Mutating a minibinder against a mercuric resistance regulator

The target was the mercuric resistance operon regulatory protein from Cyanophyceae, or possibly one domain of it. Its site was a mostly helical surface of hydrophobic residues and glutamines.

Target sequence: MLKIGEIAKQVGVAVGTIRYYETLQLIQPSTRGENGYRYYKPQTIQQLQFIRQAQTLGFSLEEIRQILTVYAEGTPPCSLVQTLLNQKIASLEEKLQQIQTFKAQLESYRDRWQQTHPSNGNEVRNLSVNCNHSPNLSAIEREE

Starting 64-residue binder: PPEISWYPLIGMLRLLQTPGAEDLSREERRERLIEILKTEYGLPEDEEMRRYVEKALDFYEKIQ

The predicted pose of the binder on its target:
């Protein structure tokens, strides 16, 4: 059994963080000694190390709590982790689409601005103000 | 019942964060996890650690 200060020092987290994780049920409840100090099992170090690693992967504390609960009950967590990862992938795919749409909107604004506001040095050429467009410069890869 | 170790779960997550791990053999992943648990988590390379590593590899492969 370890005091909260020993765990905080060993894992490199604040005592308040350990208490907060306990209130969120991310770590096993402490036991109180006669001196009133909270005592934790040595496995709490491993739980805290797991929590930090899962946060690096972008899991929320609530998702982490679910994984911890399943694993602590002796169930392999594979299907839960798969489900949560698939949900994160789907969320990221949605964000990528939003970013791509916004980028395309900005490119359209830039291209229209260049078409409607030629530079002061706008000179007559064979294909005036045509940045990279010409009949013979069509997209080498694809056109659509 | 014995206390549950969390290192198998940590190992699985560390492989998920390792670019190209899906292209490695199980033996290559094993060596990677042994090094991680030794150097980052301070575990001795004994039968208990090898047990954790095998469980982590099993978890990782089930997610693939």
């Amino acid at each position: 059994m370890l005091k909260i200060g020993e765990i905080a020092k060993q894992v490199g987290v604040a005592v308040g963080t350990i208490r907060y994780y306990e209130t969120l049920q991310l770590i096993q409840p402490s036991t109180r000694g006669e001196n009133g100090y909270r005592y934790y099992k040595p496995q709490t170090i491993q739980q805290l190390q797991f929590i930090r690693q899962a946060q690096t992967l972008g899991f929320s504390l609530e998702e982490i709590r679910q994984i911890l609960t399943v694993y602590a009950e002796g169930t392999p967590p594979c299907s839960l982790v798969q489900t949560l990862l698939n949900q994160k992938i789907a969320s990221l795919e949605e964000k990528l689409q939003q970013i791509q749409t916004f980028k395309a909107q900005l490119e359209s604004y830039r291209d229209r601005w260049q078409q409607t506001h030629p530079s002061n040095g706008n000179e007559v050429r064979n294909l005036s103000v045509n940045c990279n467009h010409s009949p013979n410069l069509s997209a080498i890869e694809r056109e659509e | 019942p014995p206390e549950i170790s969390w290192y198998p779960l940590i190992g699985m997550l560390r492989l998920l964060q390792t670019p190209g791990a899906e292209d490695l053999s199980r033996e290559e992943r094993r060596e990677r996890l042994i090094e991680i648990l030794k150097t980052e988590y301070g575990l001795p390379e004994d039968e208990e650690m090898r047990r954790y590593v095998e469980k982590a590899l099993d978890f990782y492969e089930k997610i693939q």

The binder's first helix lay across target Q46, F50, Q53, L57 and Y71, while its third helix met target P77, C78 and V81. All structures and outcomes here were predicted by computation, and none was tested experimentally. Each candidate was made from the best design so far, called the baseline.

Candidate 1, I4K, came out ahead in the prediction and became the baseline. In the binder's opening loop, isoleucine had touched target Y71 and A72 and made a backbone hydrogen bond to target Q43. Lysine kept only the Y71 contact, so the contacts did not explain the gain.

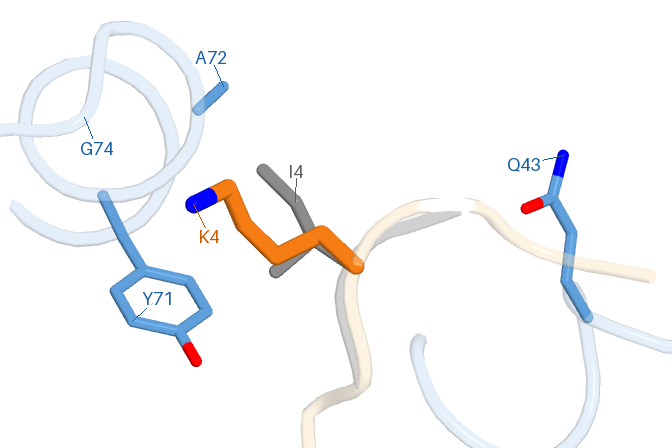
I4K near target Q43, Y71 and A72, with the old side chain in gray, the new one in orange and target residues in blue. Each close-up shows one of several predicted models, with close polar atoms joined by dashes; the text counts only contacts that most of the models share.

Candidate 2, S5N/R14Y, scored below the baseline and was dropped. Asparagine in the loop lost serine's hydrogen bond to target Q46, and tyrosine in the first helix only grazed target Q53, where arginine had rested. Binder Y7 also lost its hydrogen bond to target Q49. Either mutation could have been responsible.

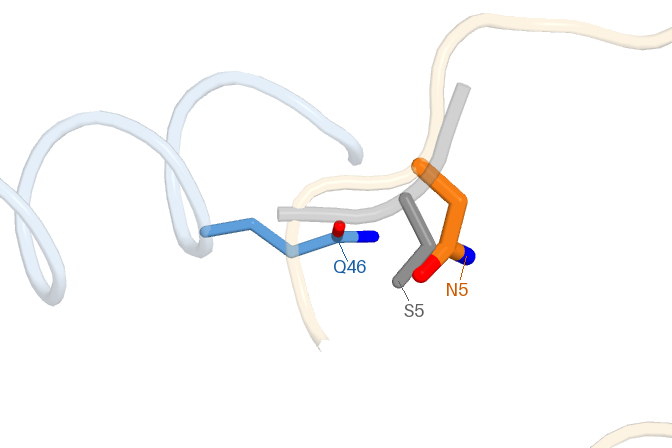
S5N beside target Q46.

Candidate 3, F59Y/I63V, was predicted to be harmless but no better, and the baseline stayed. Both third-helix positions kept their target partners: Y71, P77 and C78 for residue 59, and C78, V81 and Q82 for residue 63.

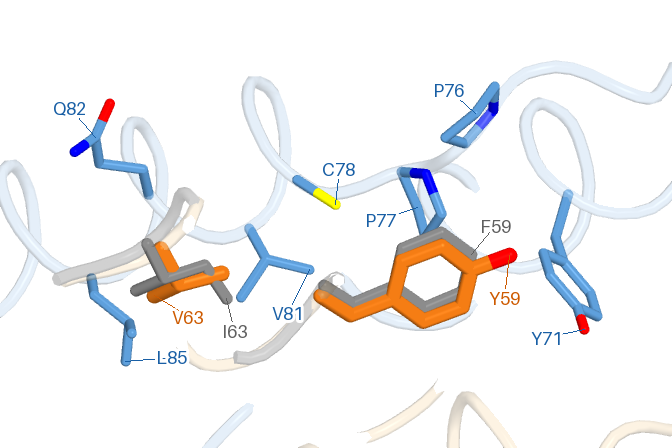
F59Y and I63V with target Y71, P77, C78, V81 and Q82.

Candidate 4, F59Y alone, scored about level with the baseline and was not kept. The ring met the same target residues, and its added hydroxyl found no hydrogen-bond partner on the target.

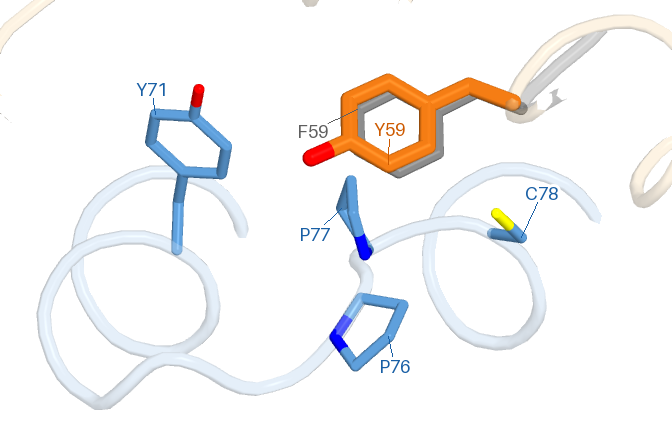
F59Y among target Y71, P76, P77 and C78.

Candidate 5, R14E/F59Y, came out far behind in the prediction and was discarded. Arginine had lain against target Q53 and phenylalanine against target Y71, P77 and C78, but the variant could not be placed reliably. Since F59Y alone was neutral, the charge reversal or its pairing with tyrosine was the likely cause.

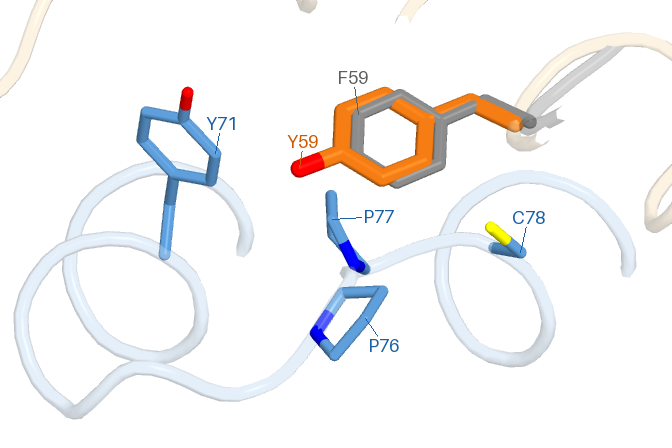
The F59Y mutation of this pair, with target Y71, P76, P77 and C78.

Candidate 6, W6L/R14E, was predicted to strengthen binding, and both mutations were carried forward. At the start of the first helix, the smaller leucine kept tryptophan's contacts with target Q46, Q47, L68 and Y71. Glutamate, a good acceptor for an amide, hydrogen-bonded to target Q53, and binder L16 gained contact with target L57. Neither mutation could be credited alone, and the contrast with candidate 5 suggested that the effect of R14E depended on its companion.

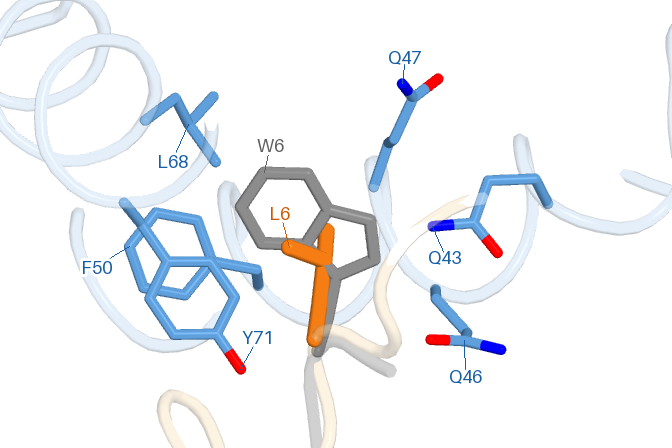
W6L surrounded by target Q46, Q47, F50, L68 and Y71.

Candidate 7, K4V/L9W, was computed to be strongly unfavorable and was dropped. No dependable binding arrangement emerged. In the baseline, K4 hydrogen-bonded to the backbone of target Y71, which valine's side chain could not do, and first-helix L9 sat among target F50, Y71 and P77. Tryptophan may have been too bulky for that space.

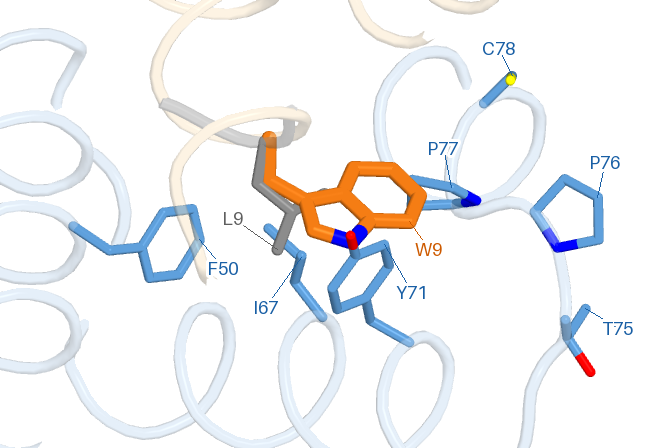
L9W laid onto the earlier design's pose, near target F50, I67, Y71 and P77.

Candidate 8, Y7W/I63R, was predicted to weaken binding, so the baseline stood. Tryptophan in the first helix still touched target Q46 but lost tyrosine's hydrogen bond to target Q49. Arginine made no lasting contact where isoleucine had met target C78, V81 and Q82, perhaps because a long charged chain suited that largely nonpolar patch poorly.

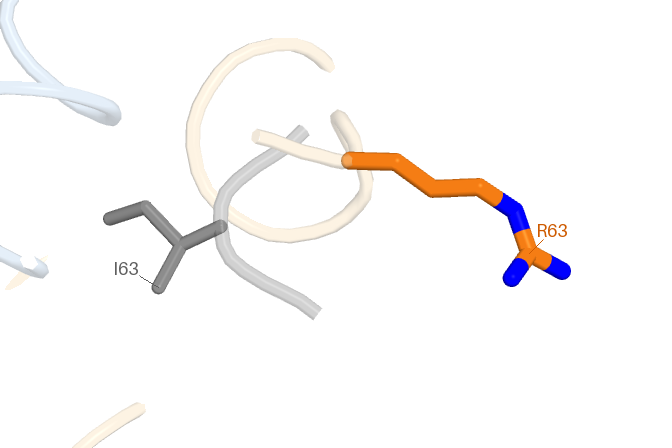
I63R with the old binder laid onto the new pose and no target residue close enough to draw.

Candidate 9, K62G/I63V, scored above the baseline and replaced it. Near the end of the third helix, lysine had leaned on target C78, which glycine only brushed. Valine kept isoleucine's contacts and added packing against target Q82. I63V had been part of a neutral pair earlier, so removing the lysine may have mattered, though no variant isolated it.

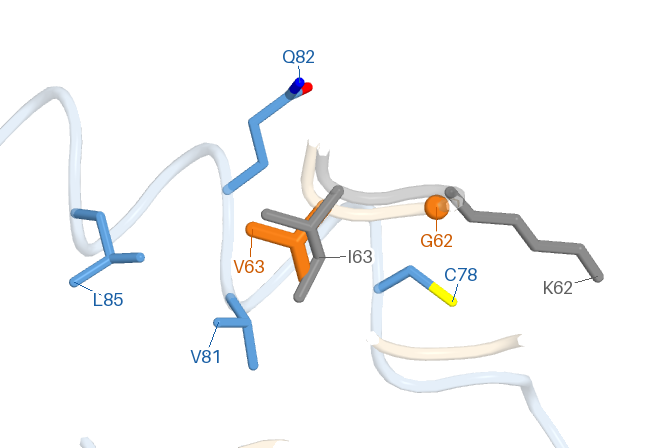
K62G and I63V beside target C78, V81, Q82 and L85.

Candidate 10, L9Q/V63A, was predicted to be very harmful and was set aside. The binder could not be positioned with confidence. L9 had nestled among target F50, I67, Y71 and P77, where burying a polar amide was probably costly, and alanine offered less surface than valine to cover target C78 and V81.

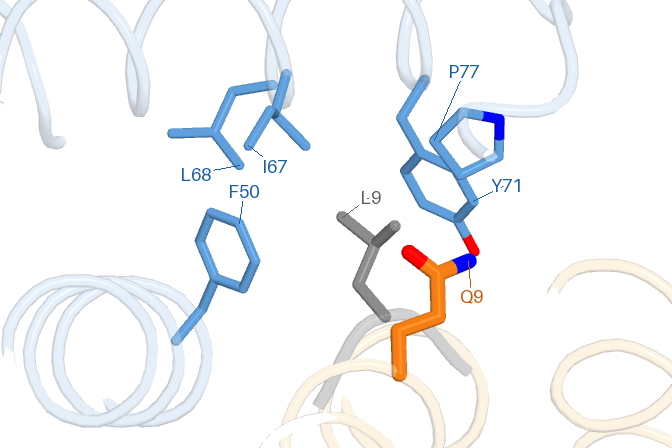
L9Q laid onto the earlier design's pose, among target F50, I67, Y71 and P77.

Candidate 11, T18I/L37F, was computed to be favorable and became the baseline. Residue 18, in the loop after the first helix, and residue 37, in the second helix, had no stable contact with the target before or after. The contacts left the gain unexplained, although better packing within the binder was possible.

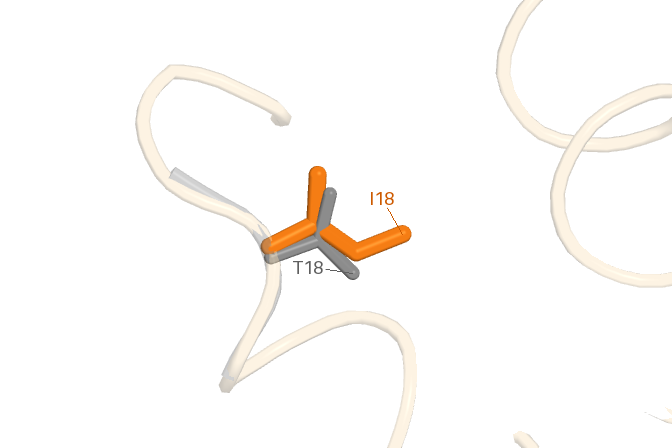
T18I, with no target residue near enough to be shown.

Candidate 12, L6N, scored far below the baseline and was rejected. Leucine had fitted against target Q46, Q47, L68 and Y71, whereas asparagine yielded no trustworthy complex. The two are similar in size, so this single mutation pointed to a need for hydrophobic character at position 6.

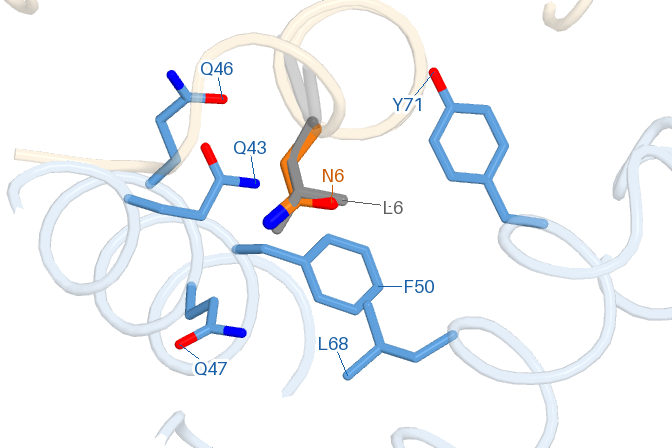
L6N laid onto the earlier design's pose, with target Q46, Q47, L68 and Y71.

Candidate 13, E3D/E14L, fell far behind in the prediction and was not kept. In the opening loop, E3 had hydrogen-bonded to target Q28 and touched target Q43, while E14 had bonded to target Q53. Neither replacement held a contact, the binder shifted, and its K4 let go of target Q43 and Y71. Aspartate may have been too short, and leucine's side chain could not form a hydrogen bond.

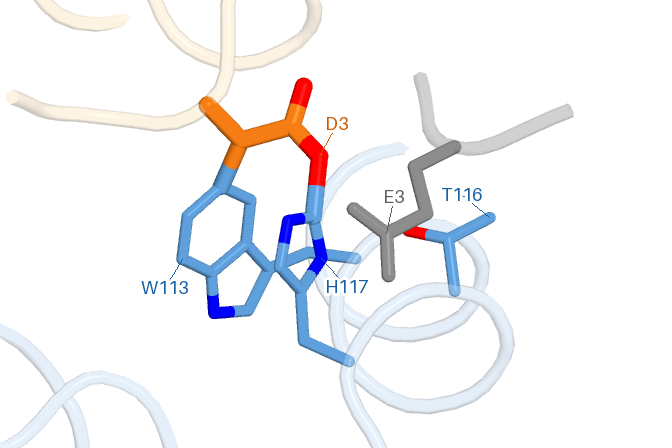
E3D with the old binder laid onto the new pose, near target W113, T116 and H117.

Candidate 14, L6N/L13R, was predicted to weaken binding greatly and was dropped. First-helix L13 had contacted target F50, Q53, A54 and L57, a mostly nonpolar setting unlikely to welcome a charge. The variant had no reliable placement, but L6N alone had done the same, leaving arginine's effect unknown.

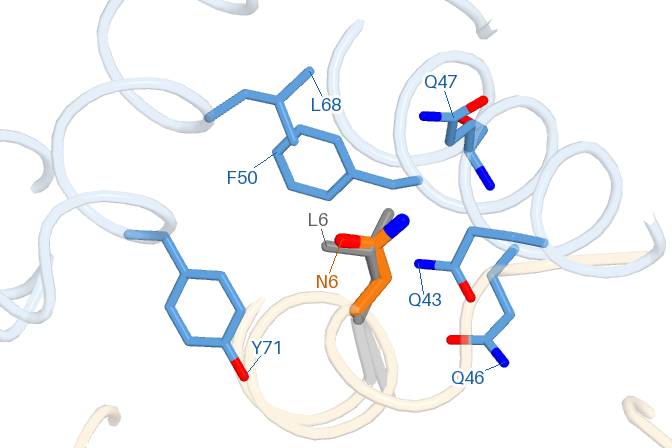
L6N from this pair, laid onto the earlier design's pose beside target Q46, F50, L68 and Y71.

Candidate 15, L6N/Y41E, was computed to be highly unfavorable, leaving the baseline unchanged. Second-helix Y41 had rested on target Q49. Again no credible complex formed, and L6N masked whatever the glutamate did.

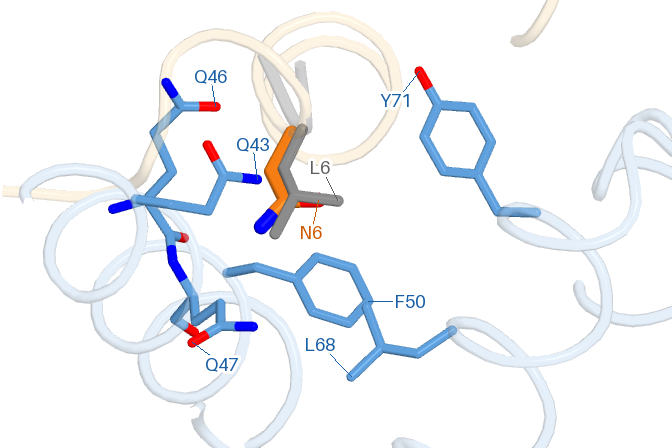
L6N overlaid on the earlier design's pose, near target Q43, Q47, L68 and Y71.

Candidate 16, M12Q/G62E, scored far below the baseline and was discarded. Methionine in the first helix had covered target P77 and V81, while glutamine scarcely reached V81. Glutamate gained contact with target C78, but binder E3 and K4 lost hydrogen bonds to target Q28 and Q43, respectively. Lost hydrophobic cover was a plausible cause, though the mutations were not separated.

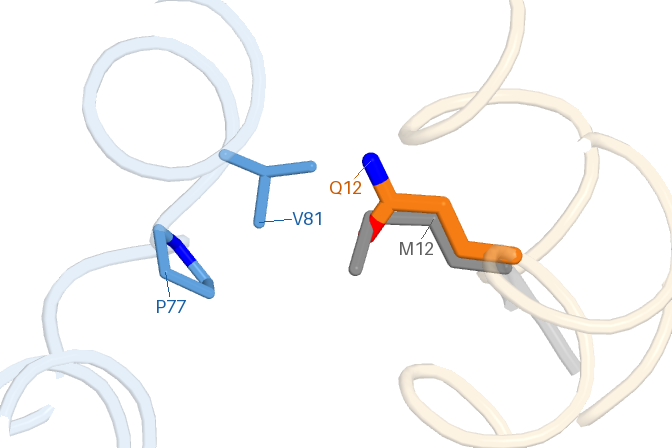
M12Q next to target P77 and V81.

The best design was candidate 11, carrying I4K/W6L/R14E/T18I/L37F/K62G/I63V. It came out far ahead of the starting binder in the prediction, with a confidently modelled interface.

Final sequence: PPEKSLYPLIGMLELLQIPGAEDLSREERRERLIEIFKTEYGLPEDEEMRRYVEKALDFYEGVQ

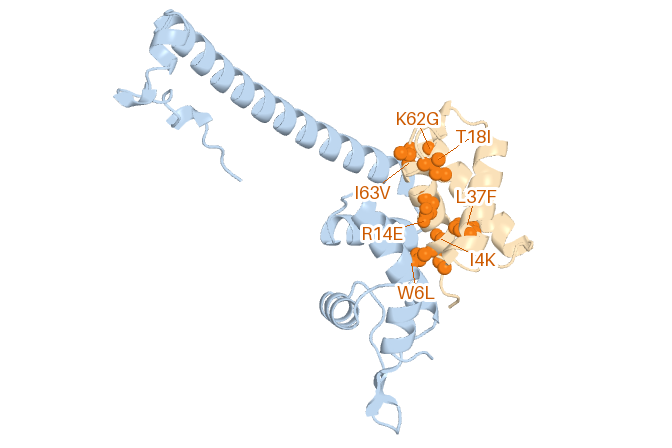
The whole final complex, with the target in pale blue, the binder in pale orange and side chains that differ from the start as orange spheres.

The predictions favored a hydrophobic face on the binder's first helix: L6 against target L68 and Y71, L9, I10 and L13 around target F50, M12 on target P77 and V81, and L16 on target L57 and L85. The evidence was cleanest at position 6, where leucine sufficed. On the third helix, phenylalanine or tyrosine at 59 and valine or isoleucine at 63 suited the patch around target C78. The favored designs also gave the target's glutamines hydrogen-bond partners, pairing binder E3 with Q28, S5 with Q46, Y7 with Q49, and E14 and Q17 with Q53.

The predictions argued most directly against asparagine at binder position 6. Less certainly, because the mutations came in pairs, they disfavored bulky or polar residues at 9, glutamine at 12, arginine or alanine at 63, and replacements that gave up hydrogen bonds to the target's glutamines.